Minibinder variants against a DUF5675 domain-containing protein

The target is a DUF5675 domain-containing protein, with this sequence: MELTLTRTTKRKGCTLGVLVVDGKEMCDTMEPTWRDLKKERKVKGCTAIPEGRYPVVITLSPKFGKWLPLLLNVPFFEGIRIHAGNLPADTEGCILVGEYNEETRQLECSTLYVRLLKQLIVEAKERGEGVWITVK

The starting minibinder: QKELFLKHLEVVVDIMEEPEKSSKEEAAKAVKELDAVKMPFAEIVDDAANFLKDKFGIDYKLN

Predicted complex (target, then binder):
Amino acid sequence: MELTLTRTTKRKGCTLGVLVVDGKEMCDTMEPTWRDLKKERKVKGCTAIPEGRYPVVITLSPKFGKWLPLLLNVPFFEGIRIHAGNLPADTEGCILVGEYNEETRQLECSTLYVRLLKQLIVEAKERGEGVWITVK
Amino acid sequence: QKELFLKHLEVVVDIMEEPEKSSKEEAAKAVKELDAVKMPFAEIVDDAANFLKDKFGIDYKLN
């Protein structure tokens, strides 16, 4: 299973994108500020993860008390997950998913999209497939 | 239209999470109702619907 996060809008404090699952558009995404980490330092809690291709696993999050997708081998970051949230302040580097509302500038229905994504990942793992996310 | 899509998607996801709590007939209804709400982002719906079809052995024609 191949996830693709394509970043479409880079704002101060917020990075918007689209999540595609095996070539099928699924939902919108929200991340913290995009930075060129070749040119500037990471700002703790306020920086989108570097572009790259990362393995994805489902693990229990101590912070959320839930089984959530986890990105492995993310340079400069630990504990990067895909989880529910509405606003840029709801993430310190994790990827939020949902339906972006242009008027409120918030994600909607985030929990439902996380639940759907989790089940699709579980099904792929049960088929013996690796799960990868390409962030670009 | 969007509210109706999300309502039917949630029913499908509820069944995906705990298939043992639903009948084949309930799963078939959920798939049919979700398929009836065709939206521009409907492609991922096929993956959710196919999950239920495979899990419950549902063999019916796609719309």

All structures and binding outcomes here are computed predictions, not measurements.

The first candidate, K2R+F41G, improves predicted binding over the start. In the binder's first helix, Lys2 forms a salt bridge with target Glu99, while Arg2, with its broader guanidinium group, pairs with target Glu108 as well. Binder Phe41, in a loop, only grazes target Glu25 and Glu99, so glycine gives up little there. The added charge pairing is a plausible cause, though neither change is tested alone. This candidate becomes the parent, the design on which further changes are made.

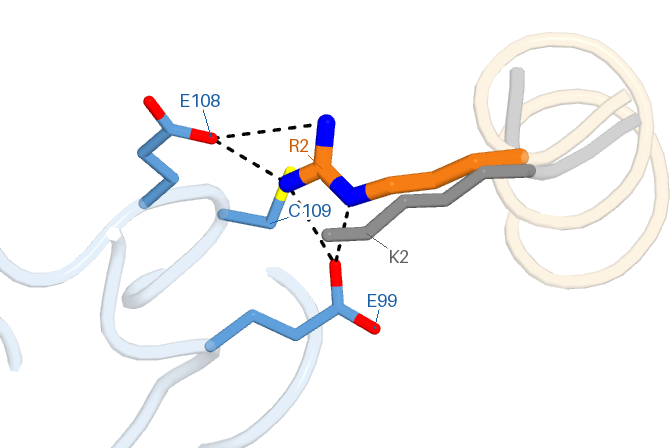
K2R near target Glu99, Glu108 and Cys109, with the old side chain in gray, the new one in orange and target residues in blue. Dashes in these pictures mark polar contacts in a single prediction; the discussion ignores those that don't recur across predictions.

F5Y+L6K leaves predicted binding essentially unchanged. Either ring at binder position 5 just brushes target Tyr113. Binder Lys6 keeps the leucine's contact with target Cys109 and adds packing and a salt bridge with target Glu99. Meanwhile binder Arg2 settles against that same glutamate and loses target Glu108, so one charge pair may simply replace another. The parent is kept.

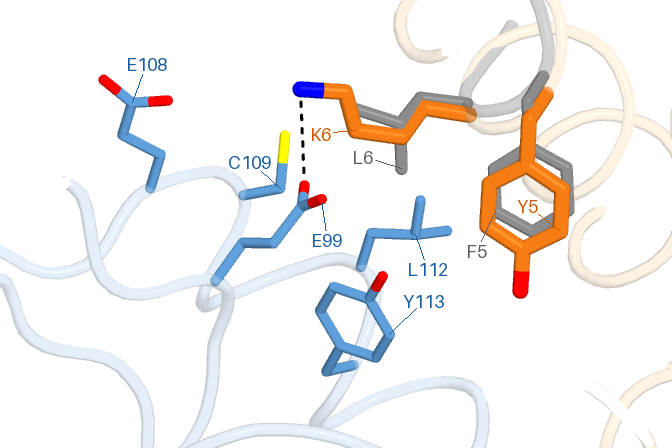
F5Y+L6K with target Glu99, Glu108, Cys109, Leu112 and Tyr113.

L6F+A42V gives a predicted gain. Where binder Leu6 rests only on target Cys109, the larger Phe6 also covers target Glu99 and Tyr113. In the binder's loop, Ala42 has no lasting contact, whereas Val42 lightly touches target Glu25, Met26 and Tyr113. Next to it, binder Glu43 and Ile44 gain backbone hydrogen bonds to Glu25 in a target strand. Wider packing and a better seated backbone could each contribute, and both changes are carried forward.

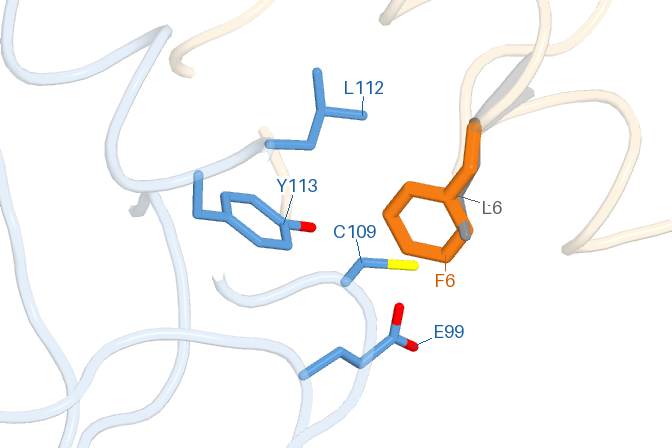
L6F with target Glu99, Cys109, Leu112 and Tyr113.

With F5Y+E17A, predicted binding is greatly reduced. Glu17, in the binder's first helix, lies against target Arg115 and Gln119 and forms a salt bridge with the arginine. Alanine retains only a faint touch on the glutamine, and binder Ile44 also loses its backbone bond to target Glu25. Binder Tyr5 remains marginal, as in the earlier neutral candidate, so removal of the glutamate is the likelier cause. The parent stays.

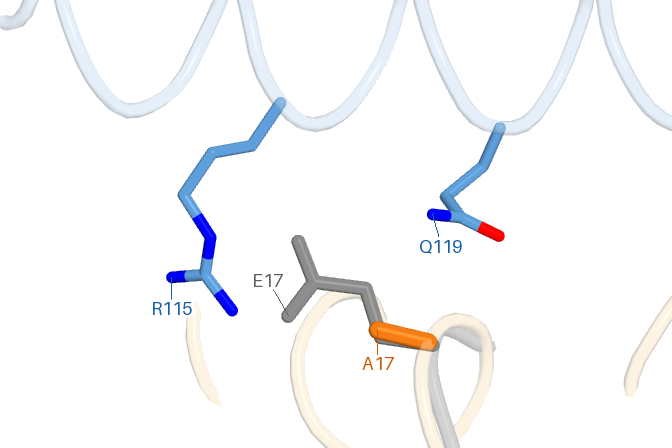
E17A with target Arg115 and Gln119.

F6E+V13Y brings a large predicted loss and is dropped. The candidate cannot be placed reliably on the target, so only the parent's contacts offer clues. Glutamate at binder position 6 would remove an aromatic ring and put a negative charge beside target Glu99. Binder Val13 sits among Leu112, Arg115 and Leu116 of a target helix, where tyrosine may be too bulky.

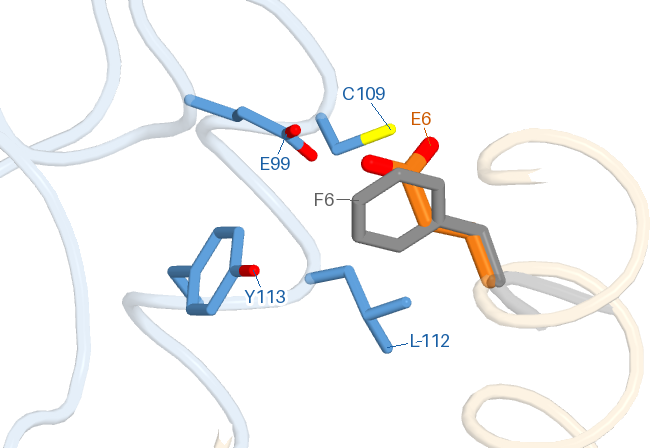
F6E laid onto the parent's pose, with target Glu99, Cys109, Leu112 and Tyr113.

Predicted binding falls sharply with R2K+E17N, and the parent is retained. No dependable bound arrangement emerges. Lysine at binder position 2 previously reached target Glu99 but not Glu108, and asparagine at binder position 17 lacks both the length and the charge with which glutamate meets target Arg115. The pair probably weakens charge pairing at both ends of the first helix.

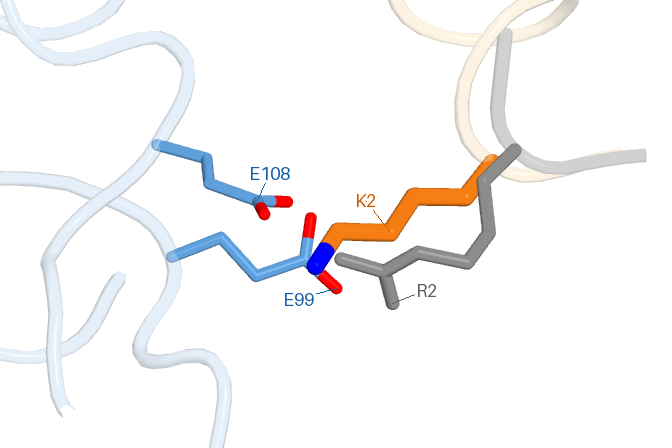
R2K laid onto the parent's pose, with target Glu99 and Glu108.

L9V+E10D greatly reduces predicted binding and leaves the binder's placement uncertain. In the parent, binder Leu9 and Glu10 both lean on target Leu112, and the glutamate also pairs with target Arg115. Each change preserves chemical character but shortens the side chain by a carbon, which suggests that reach matters. Valine and aspartate are also poorer helix formers than the residues they replace. Neither is kept.

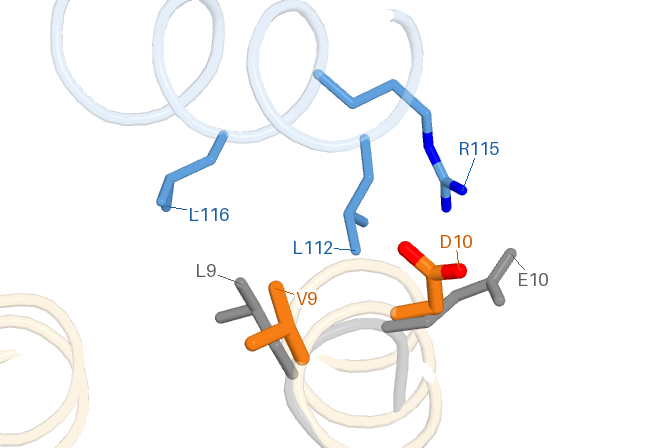
L9V+E10D laid onto the parent's pose, with target Leu112, Arg115 and Leu116.

For R2Q+E17D the result is a large predicted loss, with no trustworthy complex to inspect. Neutral glutamine cannot reproduce the salt bridges from binder Arg2 to target Glu99 and Glu108. Aspartate keeps the charge at binder position 17 but may fall short of target Arg115 and Gln119. The two effects cannot be separated, and the parent stands.

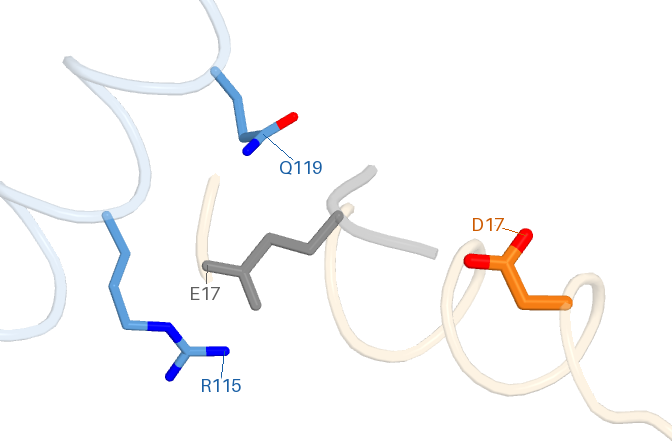
E17D laid onto the parent's pose, with target Arg115 and Gln119.

F51I+K53I, in the binder's third helix, greatly improves predicted binding. Binder Ile51 lies against target Glu123 just as the phenylalanine does, and position 53 makes no stable target contact before or after, so the local contacts do not explain the gain. Elsewhere, binder Leu9 now reaches target Leu116 and binder Lys55 forms a salt bridge with target Glu123, although binder Glu43 comes near the like charge of target Glu25. The helices may be settling differently against each other. This candidate is the new parent.

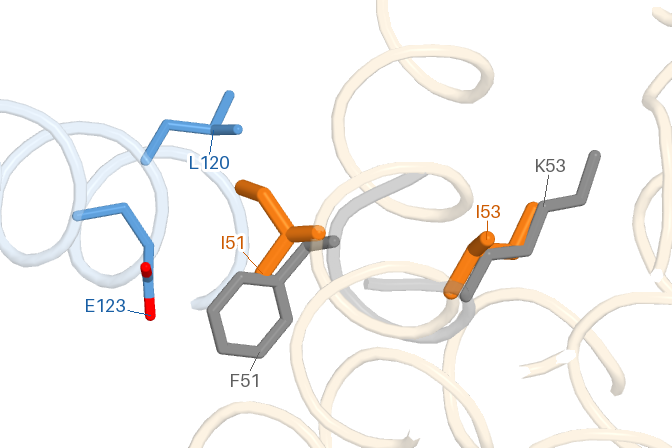
F51I+K53I with target Leu120 and Glu123.

F6L+M16Y produces a large predicted loss. In this parent, binder Phe6 fits against target Glu99, Cys109, Leu112 and Tyr113, all of which leucine merely skims. Binder Tyr16 keeps the methionine's contact with target Gln119 but trades hydrophobic Leu116 for packing and a hydrogen bond with Glu123. Binder Leu9 also leaves target Leu116, and binder Glu43 loses its backbone bond to target Glu25. The new polar contact apparently cannot make up for these losses, and both changes are discarded.

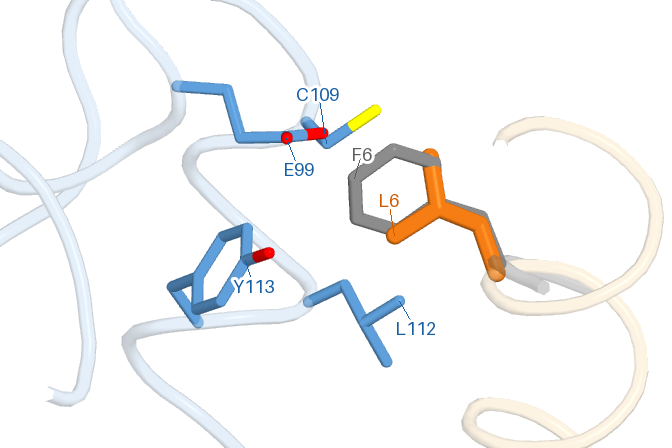
F6L with target Glu99, Cys109, Leu112 and Tyr113.

Predicted binding is reduced by F5Y+F6L, so the parent remains. Binder Leu6 holds target Cys109 and Tyr113 but gives up Glu99 and Leu112, while binder Tyr5 stays peripheral. Binder Arg2 no longer lies against target Glu99, and the backbone bond from binder Glu43 to target Glu25 disappears. Together with the other comparisons of leucine and phenylalanine, this suggests that a ring fills the site at position 6 better.

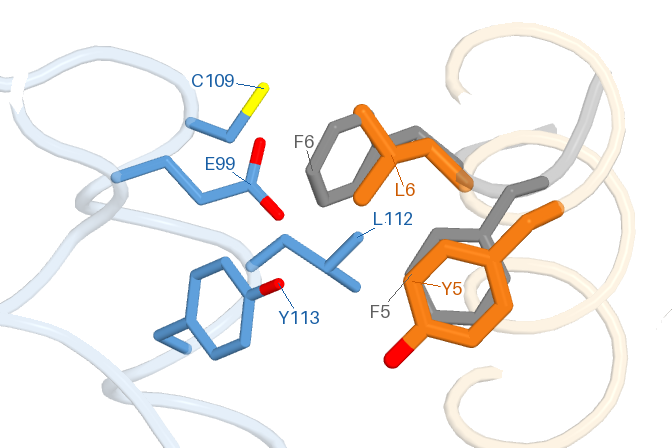
F5Y+F6L with target Glu99, Cys109, Leu112 and Tyr113.

With F6Y+A49L, predicted binding is improved. Binder Tyr6 keeps the ring against target Glu99, Cys109 and Tyr113, though not Leu112, and adds hydrogen bonds to Glu99 and Tyr113. A hydroxyl plausibly suits this partly polar patch. Binder position 49 stays off the interface, but leucine there could help through the fold. The gain comes even though binder Leu9 loses target Leu116 and binder Asp47 approaches the like charge of target Asp22. Both changes pass into the parent.

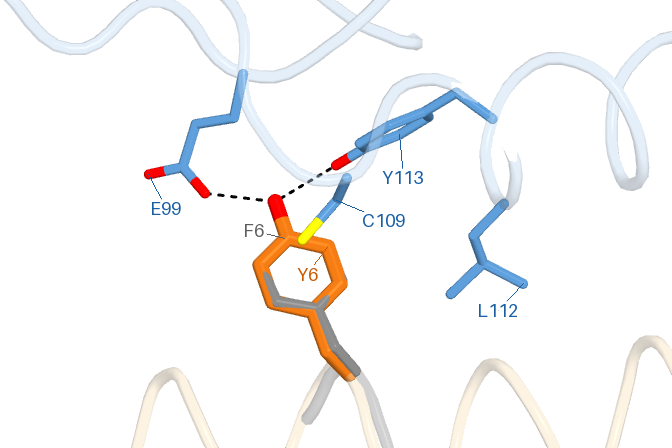
F6Y with target Glu99, Cys109, Leu112 and Tyr113.

E10S+G41Y strongly reduces predicted binding. Binder Ser10 still touches target Leu112 but lacks the glutamate's salt bridge to Arg115. In the loop, binder Gly41 skims target Glu25, Met26 and Cys27, whereas tyrosine finds no lasting contact, and binder Glu43 and Ile44 lose their backbone bonds to target Glu25. Glycine may let the loop approach the strand, though the missing salt bridge could matter as much. The candidate is set aside.

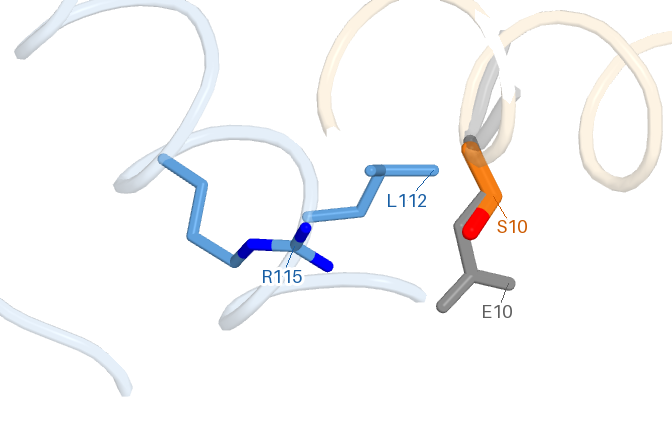
E10S with target Leu112 and Arg115.

A large predicted loss follows from V13Y+I44Y, which has no reliable docked structure. In the parent, binder Ile44 nestles among target Val21, Lys24, Met26 and Leu120, and binder Val13 sits against the target helix. Both sites are largely hydrophobic and may lack room for tyrosine. Both candidates containing V13Y fare very poorly, but each has a second change that could be responsible. The parent is kept.

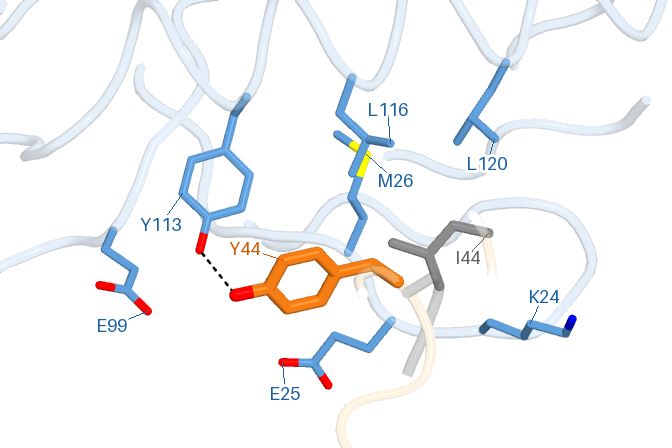
I44Y with nearby target residues, including Lys24, Glu25, Met26 and Leu120.

M39R+K55R makes no appreciable difference to predicted binding. In the binder's loop, Arg39 turns the methionine's glancing contact with target Glu99 into a salt bridge, and binder Arg55 pairs with target Glu123 as the lysine does. As with L6K, another positive charge near target Glu99 seems to add little, perhaps because binder Arg2 already serves it. Neither change is adopted.

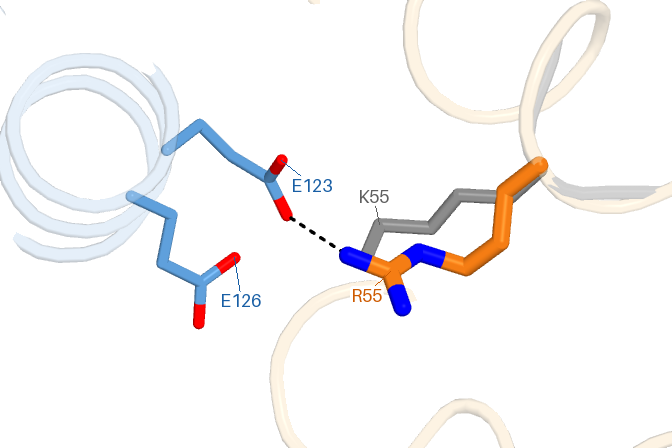
K55R with target Glu123 and Glu126.

E17Q+V42L gives a predicted loss. Binder Gln17 still lies against target Gln119, but its link to Arg115 is a hydrogen bond in place of a salt bridge. Binder Leu42 loses the valine's packing on target Tyr113 and only grazes Glu25, and the backbone bonds from binder Glu43 and Ile44 to that residue are gone. A new salt bridge from binder Lys55 to target Glu126 apparently does not offset the lost charge and looser loop. The parent stays.

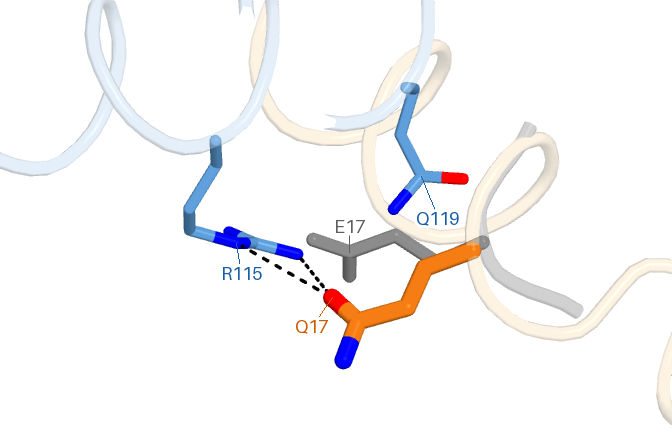
E17Q with target Arg115 and Gln119.

With E43A+I44R, predicted binding is reduced. Binder Ala43 removes a like charge near target Glu25 and just brushes Lys24. Binder Arg44 stays against target Met26 and hydrogen bonds to its backbone and to Tyr113, but abandons the isoleucine's contacts with Val21, Lys24 and Leu120. Both changed positions lose their backbone bonds to target Glu25, and binder Val42 leaves target Tyr113. The lost packing and backbone pairing seem to outweigh the polar gains, and the changes are not kept.

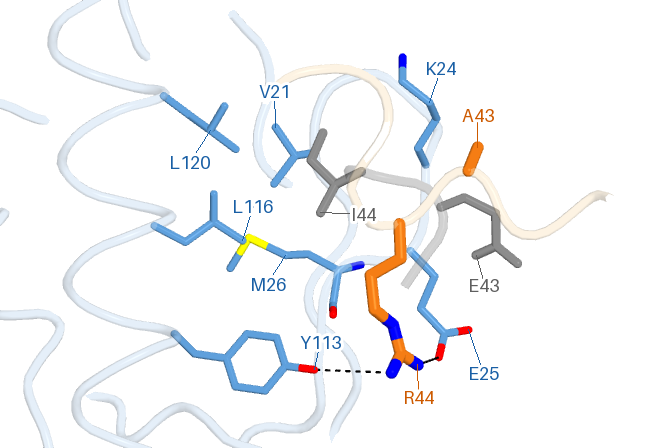
E43A+I44R with target Val21, Lys24, Glu25, Met26, Tyr113, Leu116 and Leu120.

The best design overall is the parent established by F6Y+A49L. It differs from the start by K2R+L6Y+F41G+A42V+A49L+F51I+K53I, its predicted binding is greatly improved, and its interface is modelled with confidence.

Its sequence: QRELFYKHLEVVVDIMEEPEKSSKEEAAKAVKELDAVKMPGVEIVDDALNILIDKFGIDYKLN

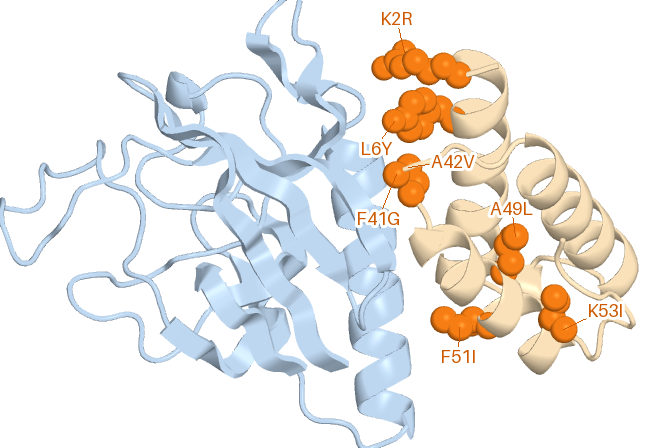
The whole final complex, with the target in pale blue, the binder in pale orange and side chains that differ from the start as orange spheres.

The predictions favor a first binder helix with a hydrophobic middle and well-matched charges. Binder Leu9, Val13 and Met16 cover the target's Leu112 and Leu116, while binder Glu10, Asp14 and Glu17 surround target Arg115. Every candidate that shortens or neutralizes either glutamate shows a predicted loss, though always alongside another change. Near the start of the helix, the preferred residues are arginine at position 2, pairing with target Glu99 and Glu108, and an aromatic ring at position 6, with tyrosine able to hydrogen bond to target Glu99 and Tyr113.

At the target strand, the predictions favor a compact binder loop with Gly41 and Val42, backbone hydrogen bonds from binder positions 43 and 44 to target Glu25, and a branched hydrophobic Ile44 against target Val21, Met26 and Leu120. Further along, binder Ile51 and a positive charge at position 55 meet target Glu123, while binder Leu49 and Ile53 may help indirectly. The results argue against tyrosine at binder positions 13, 16, 41 and 44, leucine or an acid at 6, a shorter side chain at 9 and a charge at 44. Extra positive charges near target Glu99 bring no evident predicted gain, and new polar contacts do not appear to repay the loss of hydrophobic packing together with backbone pairing.